Designing a minibinder against a Clostridium DUF3888 protein

The target is a DUF3888 domain-containing protein from Clostridium, possibly just one domain of it: MMLLRPTIQQGVDDYYKRYFTETPGVGSGPVEILDIRKDSNGGYDITVNVLPYYGPHNSVGKDQMLLYVTENSTEIKSFQHLESYEIYGSYQDYIIQWPPS

The starting design is an 86-residue minibinder: SSLREAFREILLMIVPEEALEESPDGFELKSTNLSSKTRDAAQIGIKAYQEGGNDPEKVVKDLEKQAPENPFAGLFLLLLRRALSQ

Backbone model:
């Protein structure tokens, strides 16, 4: 019903698919709002940080997105990988190659 | 109710599930580990829900009054309209 998290997950999947055999999830994890700006068309430019993860709480990265949100749509205008974190246990088997840091 | 469900969905996009507590009267934030912007955004929604008393028109009008001066209220209103239209 709410469209922000599916779009955020798509951005994460598109970035991580070349690095991991299973892309990490955003699930119900935190989405940190850094900035909100309304444009002249009534849409919102929203800058967010997300912490994609495996399992209960093995965050694998910190990623920043610029989202454009209207009453009918959500789109990703930019994606920036900020940090990579250590992956533990059997999740290490997902690694194809590490993202550039 | 459909209003409560919409608010829950929007709030859970902003805060983790473990940070949000639901009661008969509304929502509360359990954790202090949220950034100030994240906490402020969630509190706008929580207060609008508490003051609206299960009346979607009252909640929408309250957020409409706030939106010109507060982008968090404007964003919350936009997301609420999307949720209620479904």
């Amino acid at each position: 019903m709410m469209l922000l998290r599916p779009t955020i997950q798509q951005g994460v999947d598109d970035y991580y698919k070349r690095y991991f055999t299973e892309t990490p999830g955003v699930g119900s994890g935190p989405v940190e709002i850094l900035d909100i700006r309304k444009d002249s068309n009534g849409g919102y430019d929203i800058t967010v940080n997300v912490l994609p993860y495996y399992g209960p709480h093995n965050s694998v990265g910190k990623d920043q997105m610029l989202l454009y949100v209207t009453e009918n749509s959500t789109e990703i205008k930019s994606f920036q990988h900020l940090e990579s974190y250590e992956i533990y246990g059997s999740y290490q088997d997902y690694i194809i190659q590490w993202p550039p840091s | 109710s459909s209003l409560r469900e919409a608010f829950r969905e929007i709030l859970l996009m902003i805060v983790p599930e473990e940070a949000l507590e639901e009661s008969p009267d509304g929502f509360e934030l359990k954790s202090t580990n949220l950034s100030s912007k994240t906490r402020d955004a969630a509190q706008i929604g929580i207060k609008a829900y508490q003051e609206g008393g299960n009346d979607p028109e009252k909640v929408v009008k309250d957020l409409e009054k706030q939106a010109p001066e507060n982008p968090f209220a404007g964003l919350f209103l936009l997301l609420l309209r999307r949720a209620l239209s479904q």

The site combines the target's N-terminal stretch, Met1 to Arg5, a loop around Pro30, and strands bearing Ile36, Tyr44, Ile46 and Thr70. The binder's first helix lies against the N-terminal stretch, while its fourth crosses the strands and reaches the target's Thr70 to Thr74 turn. All structures and binding effects here are computed from models, not measured. Each mutant is made from the running best and compared with it, and edited residues are always the binder's.

1. What does Gln86 to Tyr do to affinity for the target? It leaves predicted affinity about the same. Gln86, the binder's last residue, hydrogen-bonds to the backbone of the target's Met1, whereas Tyr makes no lasting contact. A bond between two chain ends is probably worth little. The starting design remains the running best.

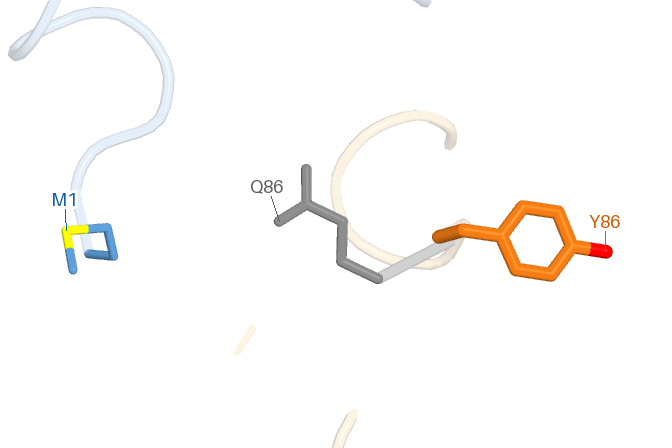
Gln86 to Tyr beside the target's Met1, with the old side chain gray, the new one orange and target residues blue. Throughout, dashed lines are the polar contacts of just the one model drawn; the text follows the consensus of the predictions, so the two can differ.

2. Is Leu77 to Ala enhancing, neutral or detrimental? Enhancing, by prediction. Neither side chain keeps contact with the target from this spot in the fourth helix, so the contacts offer no explanation. Ala favors helices and might help indirectly. This mutant becomes the running best.

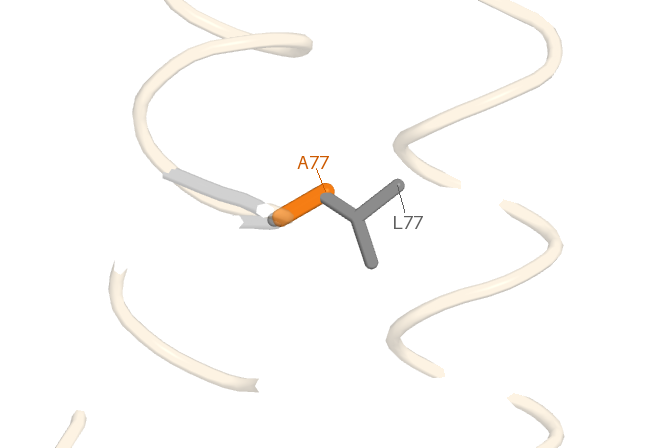
Leu77 to Ala, with no target residue near enough to draw.

3. Do Ala6 to Leu and Glu9 to His together compromise recognition? Yes, modelled recognition suffers. In the first helix, Ala6 grazes the target's Met1, and Leu loses even that. Position 9 trades the target's Met1 for its Leu3, which the binder's Ile10 stops touching. The binder's Leu75 also exchanges the target's Ile36 for Val69. Packing is rearranged on both helices, but neither edit can be blamed alone, and both are dropped.

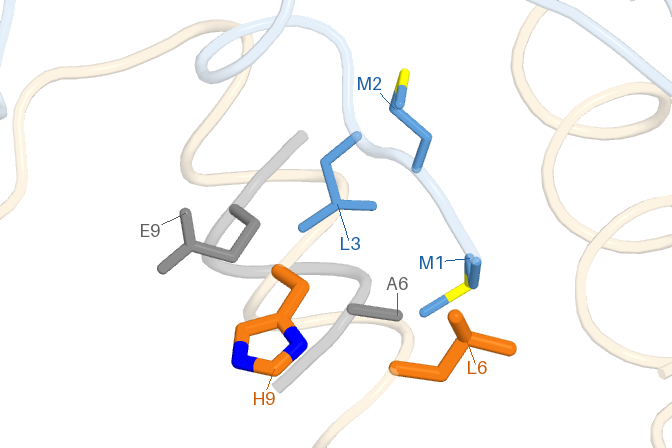
Ala6 to Leu and Glu9 to His, with the target's Met1, Met2 and Leu3.

4. Does Met13 to Leu weaken binding? No, it is predicted to strengthen it. In the running best, Met13 rests against the target's Leu4 and forms a backbone-to-backbone hydrogen bond with its Val31. Leu keeps both and adds packing against the target's Arg5. A similarly greasy but less flexible side chain plausibly fits this spot more snugly. Leu13 joins the running best.

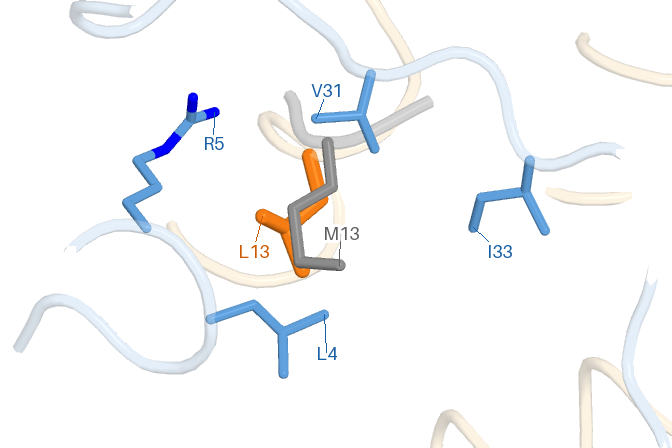
Met13 to Leu among the target's Leu4, Arg5, Val31 and Ile33.

5. Would Leu78 to Val damage binding? It would not; computed binding is stable. Both residues lie against the target's Tyr44, Thr70 and Glu71, so the smaller hydrophobic side chain seems sufficient. The binder's Ala83 loses touch with the target's Met1 at no evident cost. The running best is unchanged.

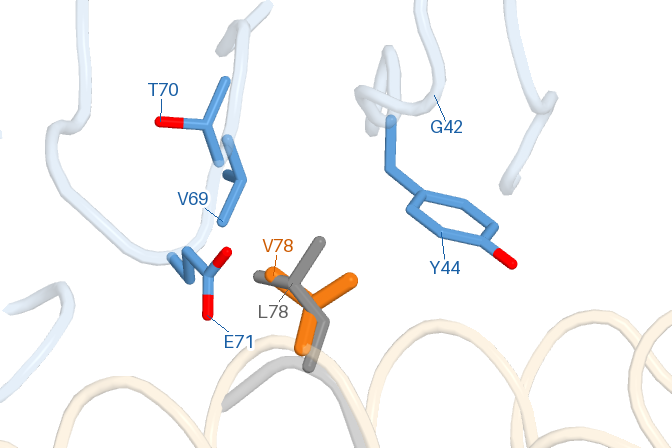
Leu78 to Val, facing the target's Tyr44, Val69, Thr70 and Glu71.

6. What happens to affinity with Leu12 to Phe? Very little, according to the prediction. Position 12 hydrogen-bonds to the target's Arg5 through its own backbone, which Phe does equally well. Elsewhere, the binder's Arg82 picks up the target's Asn72, and Ala83 lets go of the target's Met1. The edit is not kept.

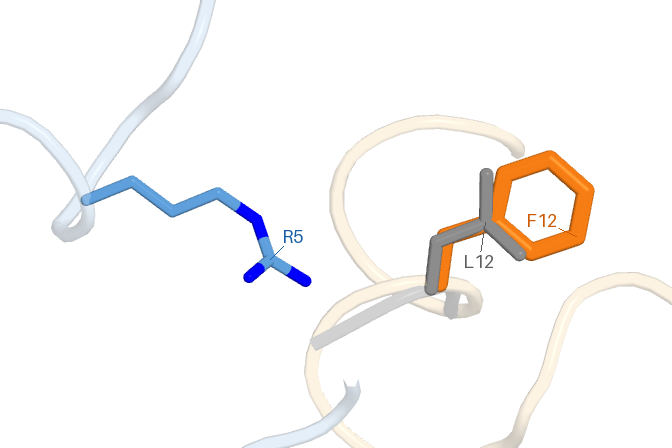
Leu12 to Phe next to the target's Arg5.

7. How should we classify Pro71 to Ser? As neutral in the model. At the start of the fourth helix, either residue touches the target's Ile36, so the proline ring appears dispensable. The binder's Gly74 gains a backbone hydrogen bond to the target's Tyr44, while the Ala83 contact with the target's Met1 goes. Pro71 stays.

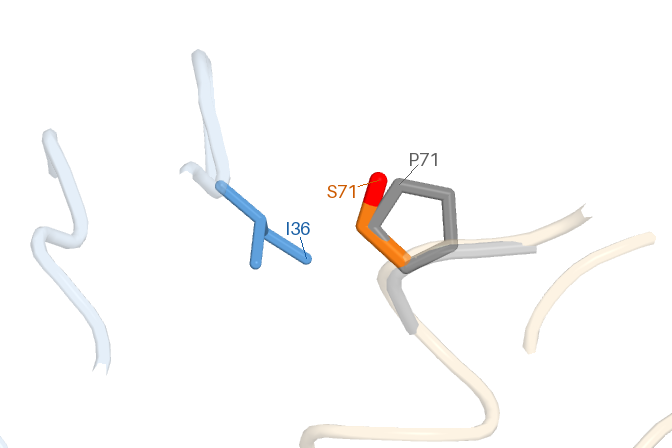
Pro71 to Ser beside the target's Ile36.

8. Is recognition compromised by Glu9 to Phe with Leu75 to Ile? Yes, predicted recognition is severely compromised. Beforehand, Glu9 lies on the target's Met1, and Leu75 nestles among its Ile36, Tyr44 and Ile46. Afterward, the model cannot place the binder reliably, so there are no new contacts to read. Ile branches close to the backbone and might fit that hydrophobic patch badly, but the bulky Phe could equally be responsible. Both are discarded.

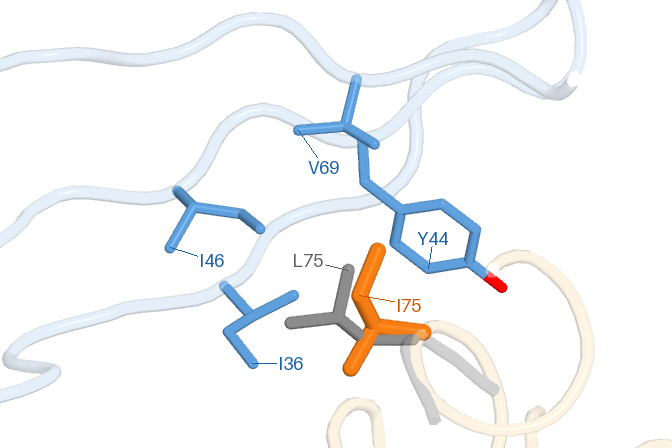
Leu75 to Ile, with the target's Ile36, Tyr44, Ile46 and Val69.

9. Do Ala6 to Tyr and Leu13 to Val weaken binding? Yes, they are predicted to. Tyr6 merely brushes the target's Met2 instead of Met1. Val13 still meets the target's Leu4 but loses both Arg5 and the backbone bond to Val31. Val may be too short here, although the pairing leaves its share uncertain. The running best stands.

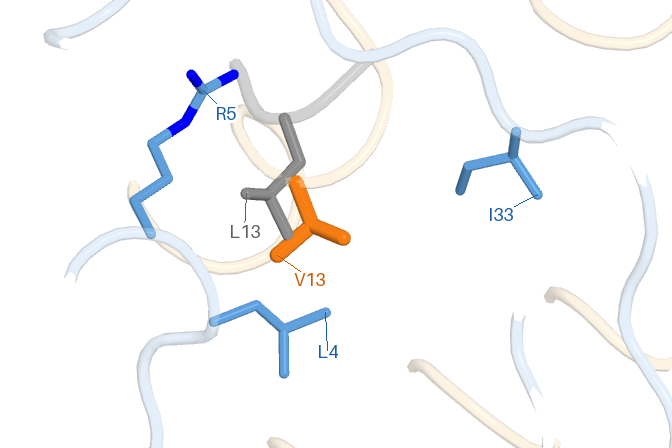
Leu13 to Val near the target's Leu4, Arg5 and Ile33.

10. Does Lys61 to Glu do any damage? It does not; expected binding holds steady. This third-helix position has no persistent target contact with either charge, which probably explains the indifference. Lys61 is retained.

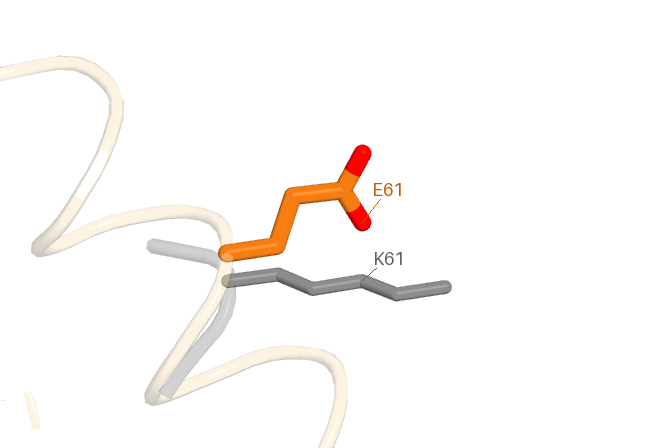
Lys61 to Glu, with no target residue within drawing range.

11. What do Glu9 to Lys and Arg82 to Gln do to affinity? Together they leave it about level in the model. Lys9 lies on the target's Met1 as Glu did, suggesting that the contact does not depend on charge. Gln82 preserves Arg's hydrogen bonds to the target's Thr70 and Ser73 backbone and to Thr74, so a neutral donor can apparently serve. A few packing contacts come and go elsewhere. Neither edit is carried forward.

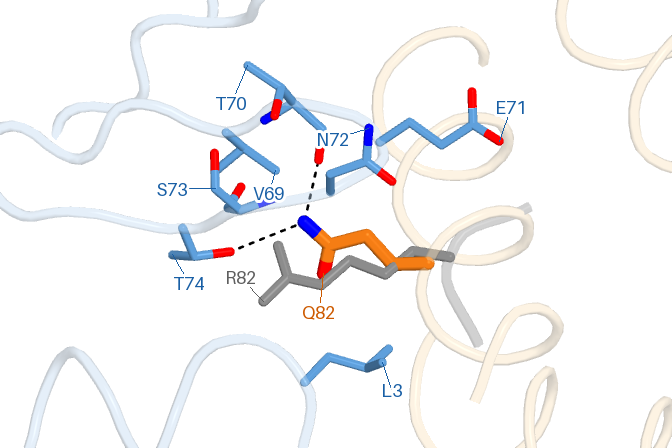
Arg82 to Gln, with the target's Thr70, Glu71, Ser73 and Thr74.

12. Is Phe72 to Tyr with Leu78 to Val enhancing, neutral or detrimental? The prediction is enhancing. Tyr72 stays against the target's Ile36, and Val78 keeps Tyr44, Thr70 and Glu71. Since Val78 alone was neutral on the same design, the gain points to Tyr72, by itself or in partnership. The contacts do not show why: some packing is even lost, including the binder's Leu13 against the target's Arg5. Both edits enter the running best.

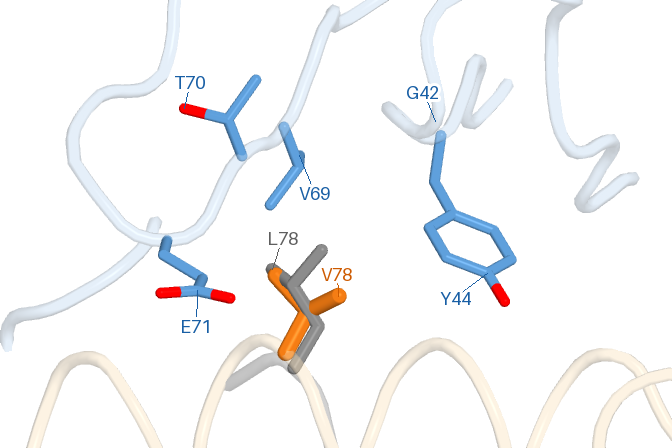
Leu78 to Val, with the target's Tyr44, Val69, Thr70 and Glu71.

13. Does Arg82 to Asn compromise recognition? No, modelled recognition improves. Asn gives up the hydrogen bond to the target's Thr74 but keeps those to the backbone of Thr70 and Ser73. Meanwhile, the binder's Glu9 and Ile10 gain the target's Leu3, and Leu13 regains its Arg5, though Val78 loses its Glu71. Perhaps a compact amide satisfies the turn while letting the first helix settle closer. This mutant is the new running best.

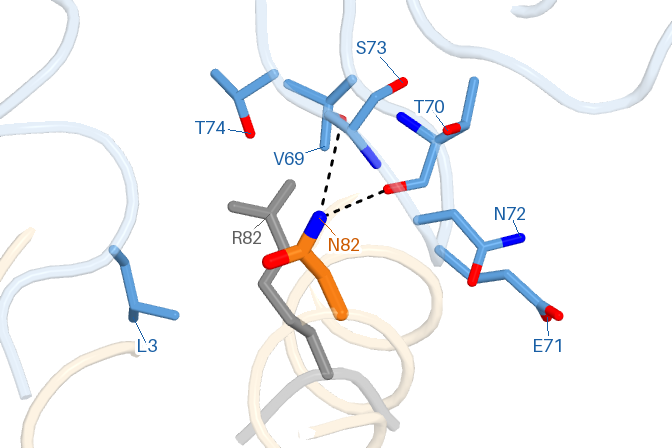
Arg82 to Asn at the target's Thr70 to Thr74 turn.

14. Does Leu13 to Gln weaken binding? Yes, and the predicted loss is large. Gln keeps the backbone bond to the target's Val31 but leaves Leu4 and Arg5 for Leu3. The binder's Asn82 and Ser85 lose hydrogen bonds to the target's Ser73 and Glu71 backbone, and a new salt bridge from the binder's Arg81 to Glu71 does not compensate. A polar amide likely suits this greasy spot poorly. Leu13 stays.

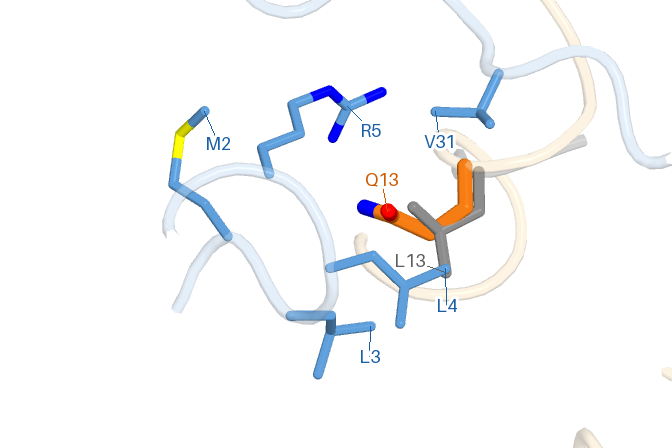
Leu13 to Gln, with the target's Leu3, Leu4, Arg5 and Val31.

15. Would Tyr72 to Arg damage binding? It would; computed binding suffers greatly. Arg still touches the target's Ile36, so the contacts alone do not explain the drop. Presumably a flexible, charged side chain covers Ile less well than the flat ring of Phe or Tyr. The edit is dropped.

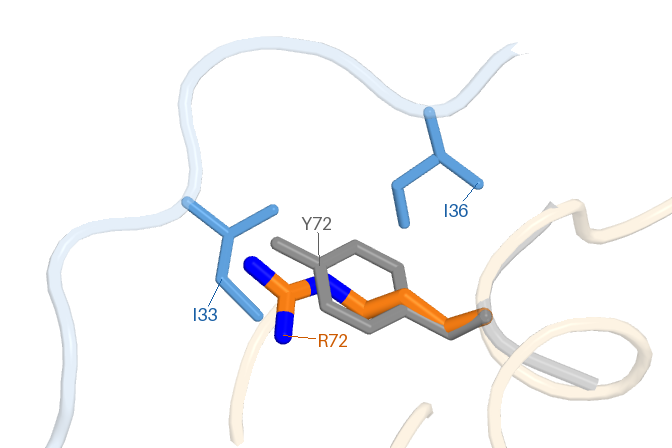
Tyr72 to Arg beside the target's Ile33 and Ile36.

16. What does Leu13 to Asn do to affinity? It reduces predicted affinity sharply. Asn meets the target's Met2 and Leu4, losing Arg5 and the Val31 backbone bond. The whole binder shifts, pulling Glu9 and Ile10 off the target's Leu3, and Pro16 off its Pro30. Although Asn is close to Leu in shape, it is polar, which again suggests a need for hydrophobic character. The running best is unchanged.

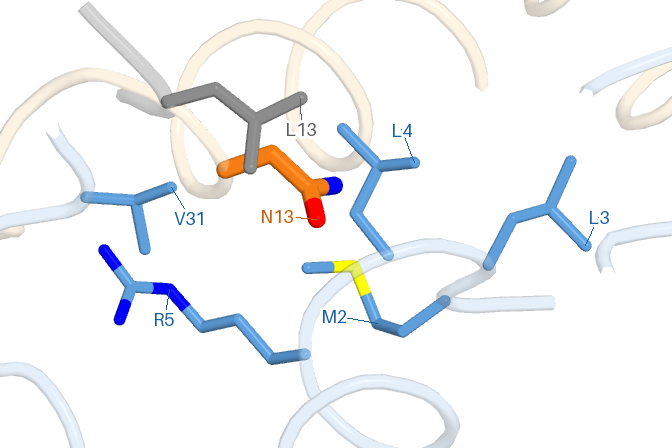
Leu13 to Asn, with the target's Met2, Leu4, Arg5 and Val31.

17. Where does Lys37 to Glu fall: enhancing, neutral or detrimental? Neutral, as modelled. This second-helix Lys touched the target's Leu34 in the starting design but has no stable contact in the running best, and Glu makes none either. Its charge seems to matter little, and Lys37 stays.

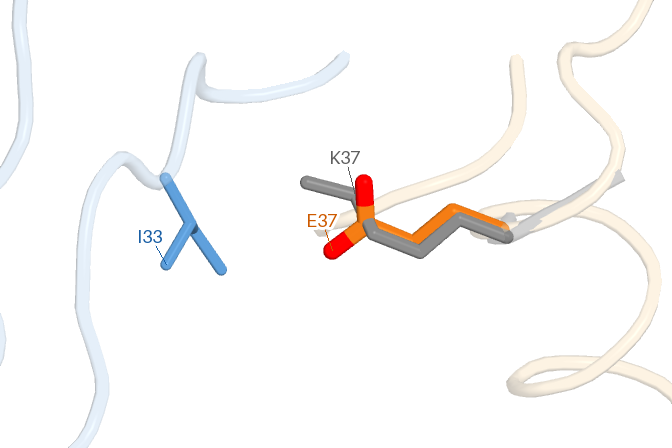
Lys37 to Glu near the target's Ile33.

The best design overall is mutant 13, which carries Met13 to Leu, Phe72 to Tyr, Leu77 to Ala, Leu78 to Val and Arg82 to Asn. It is predicted to bind far better than the start, with a confidently modelled interface.

Its sequence is: SSLREAFREILLLIVPEEALEESPDGFELKSTNLSSKTRDAAQIGIKAYQEGGNDPEKVVKDLEKQAPENPYAGLFAVLLRNALSQ

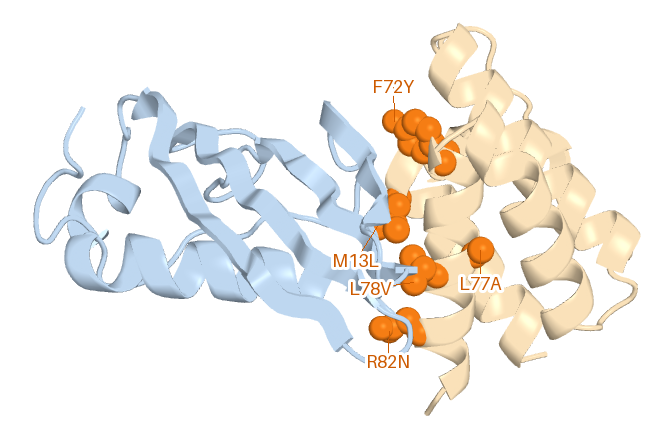
The final complex, with the target pale blue, the binder pale orange and side chains that differ from the start as orange spheres.

So what does this target want from a binder? The predictions favor Leu at binder position 13, packed against the target's Leu4 and Arg5 with its backbone bonded to Val31. Along the fourth helix they favor an aromatic ring at 72, preferably Tyr, over the target's Ile36; Leu retained at 75 against Ile36 and Ile46; and Val or Leu at 78 against Tyr44. At 82 they favor a hydrogen-bond donor for the target's Thr70 and Ser73 backbone, with the short Asn doing best. Ala is preferred to Leu at 77, for reasons the contacts do not reveal, while positions 12, 37, 61, 71 and 86 tolerate the edits tried.

The predictions argue most clearly against polar amides at 13 and Arg at 72. Larger residues at 6, His or Phe at 9, Val at 13 and Ile at 75 also deserve caution, though each fared poorly only as part of a pair.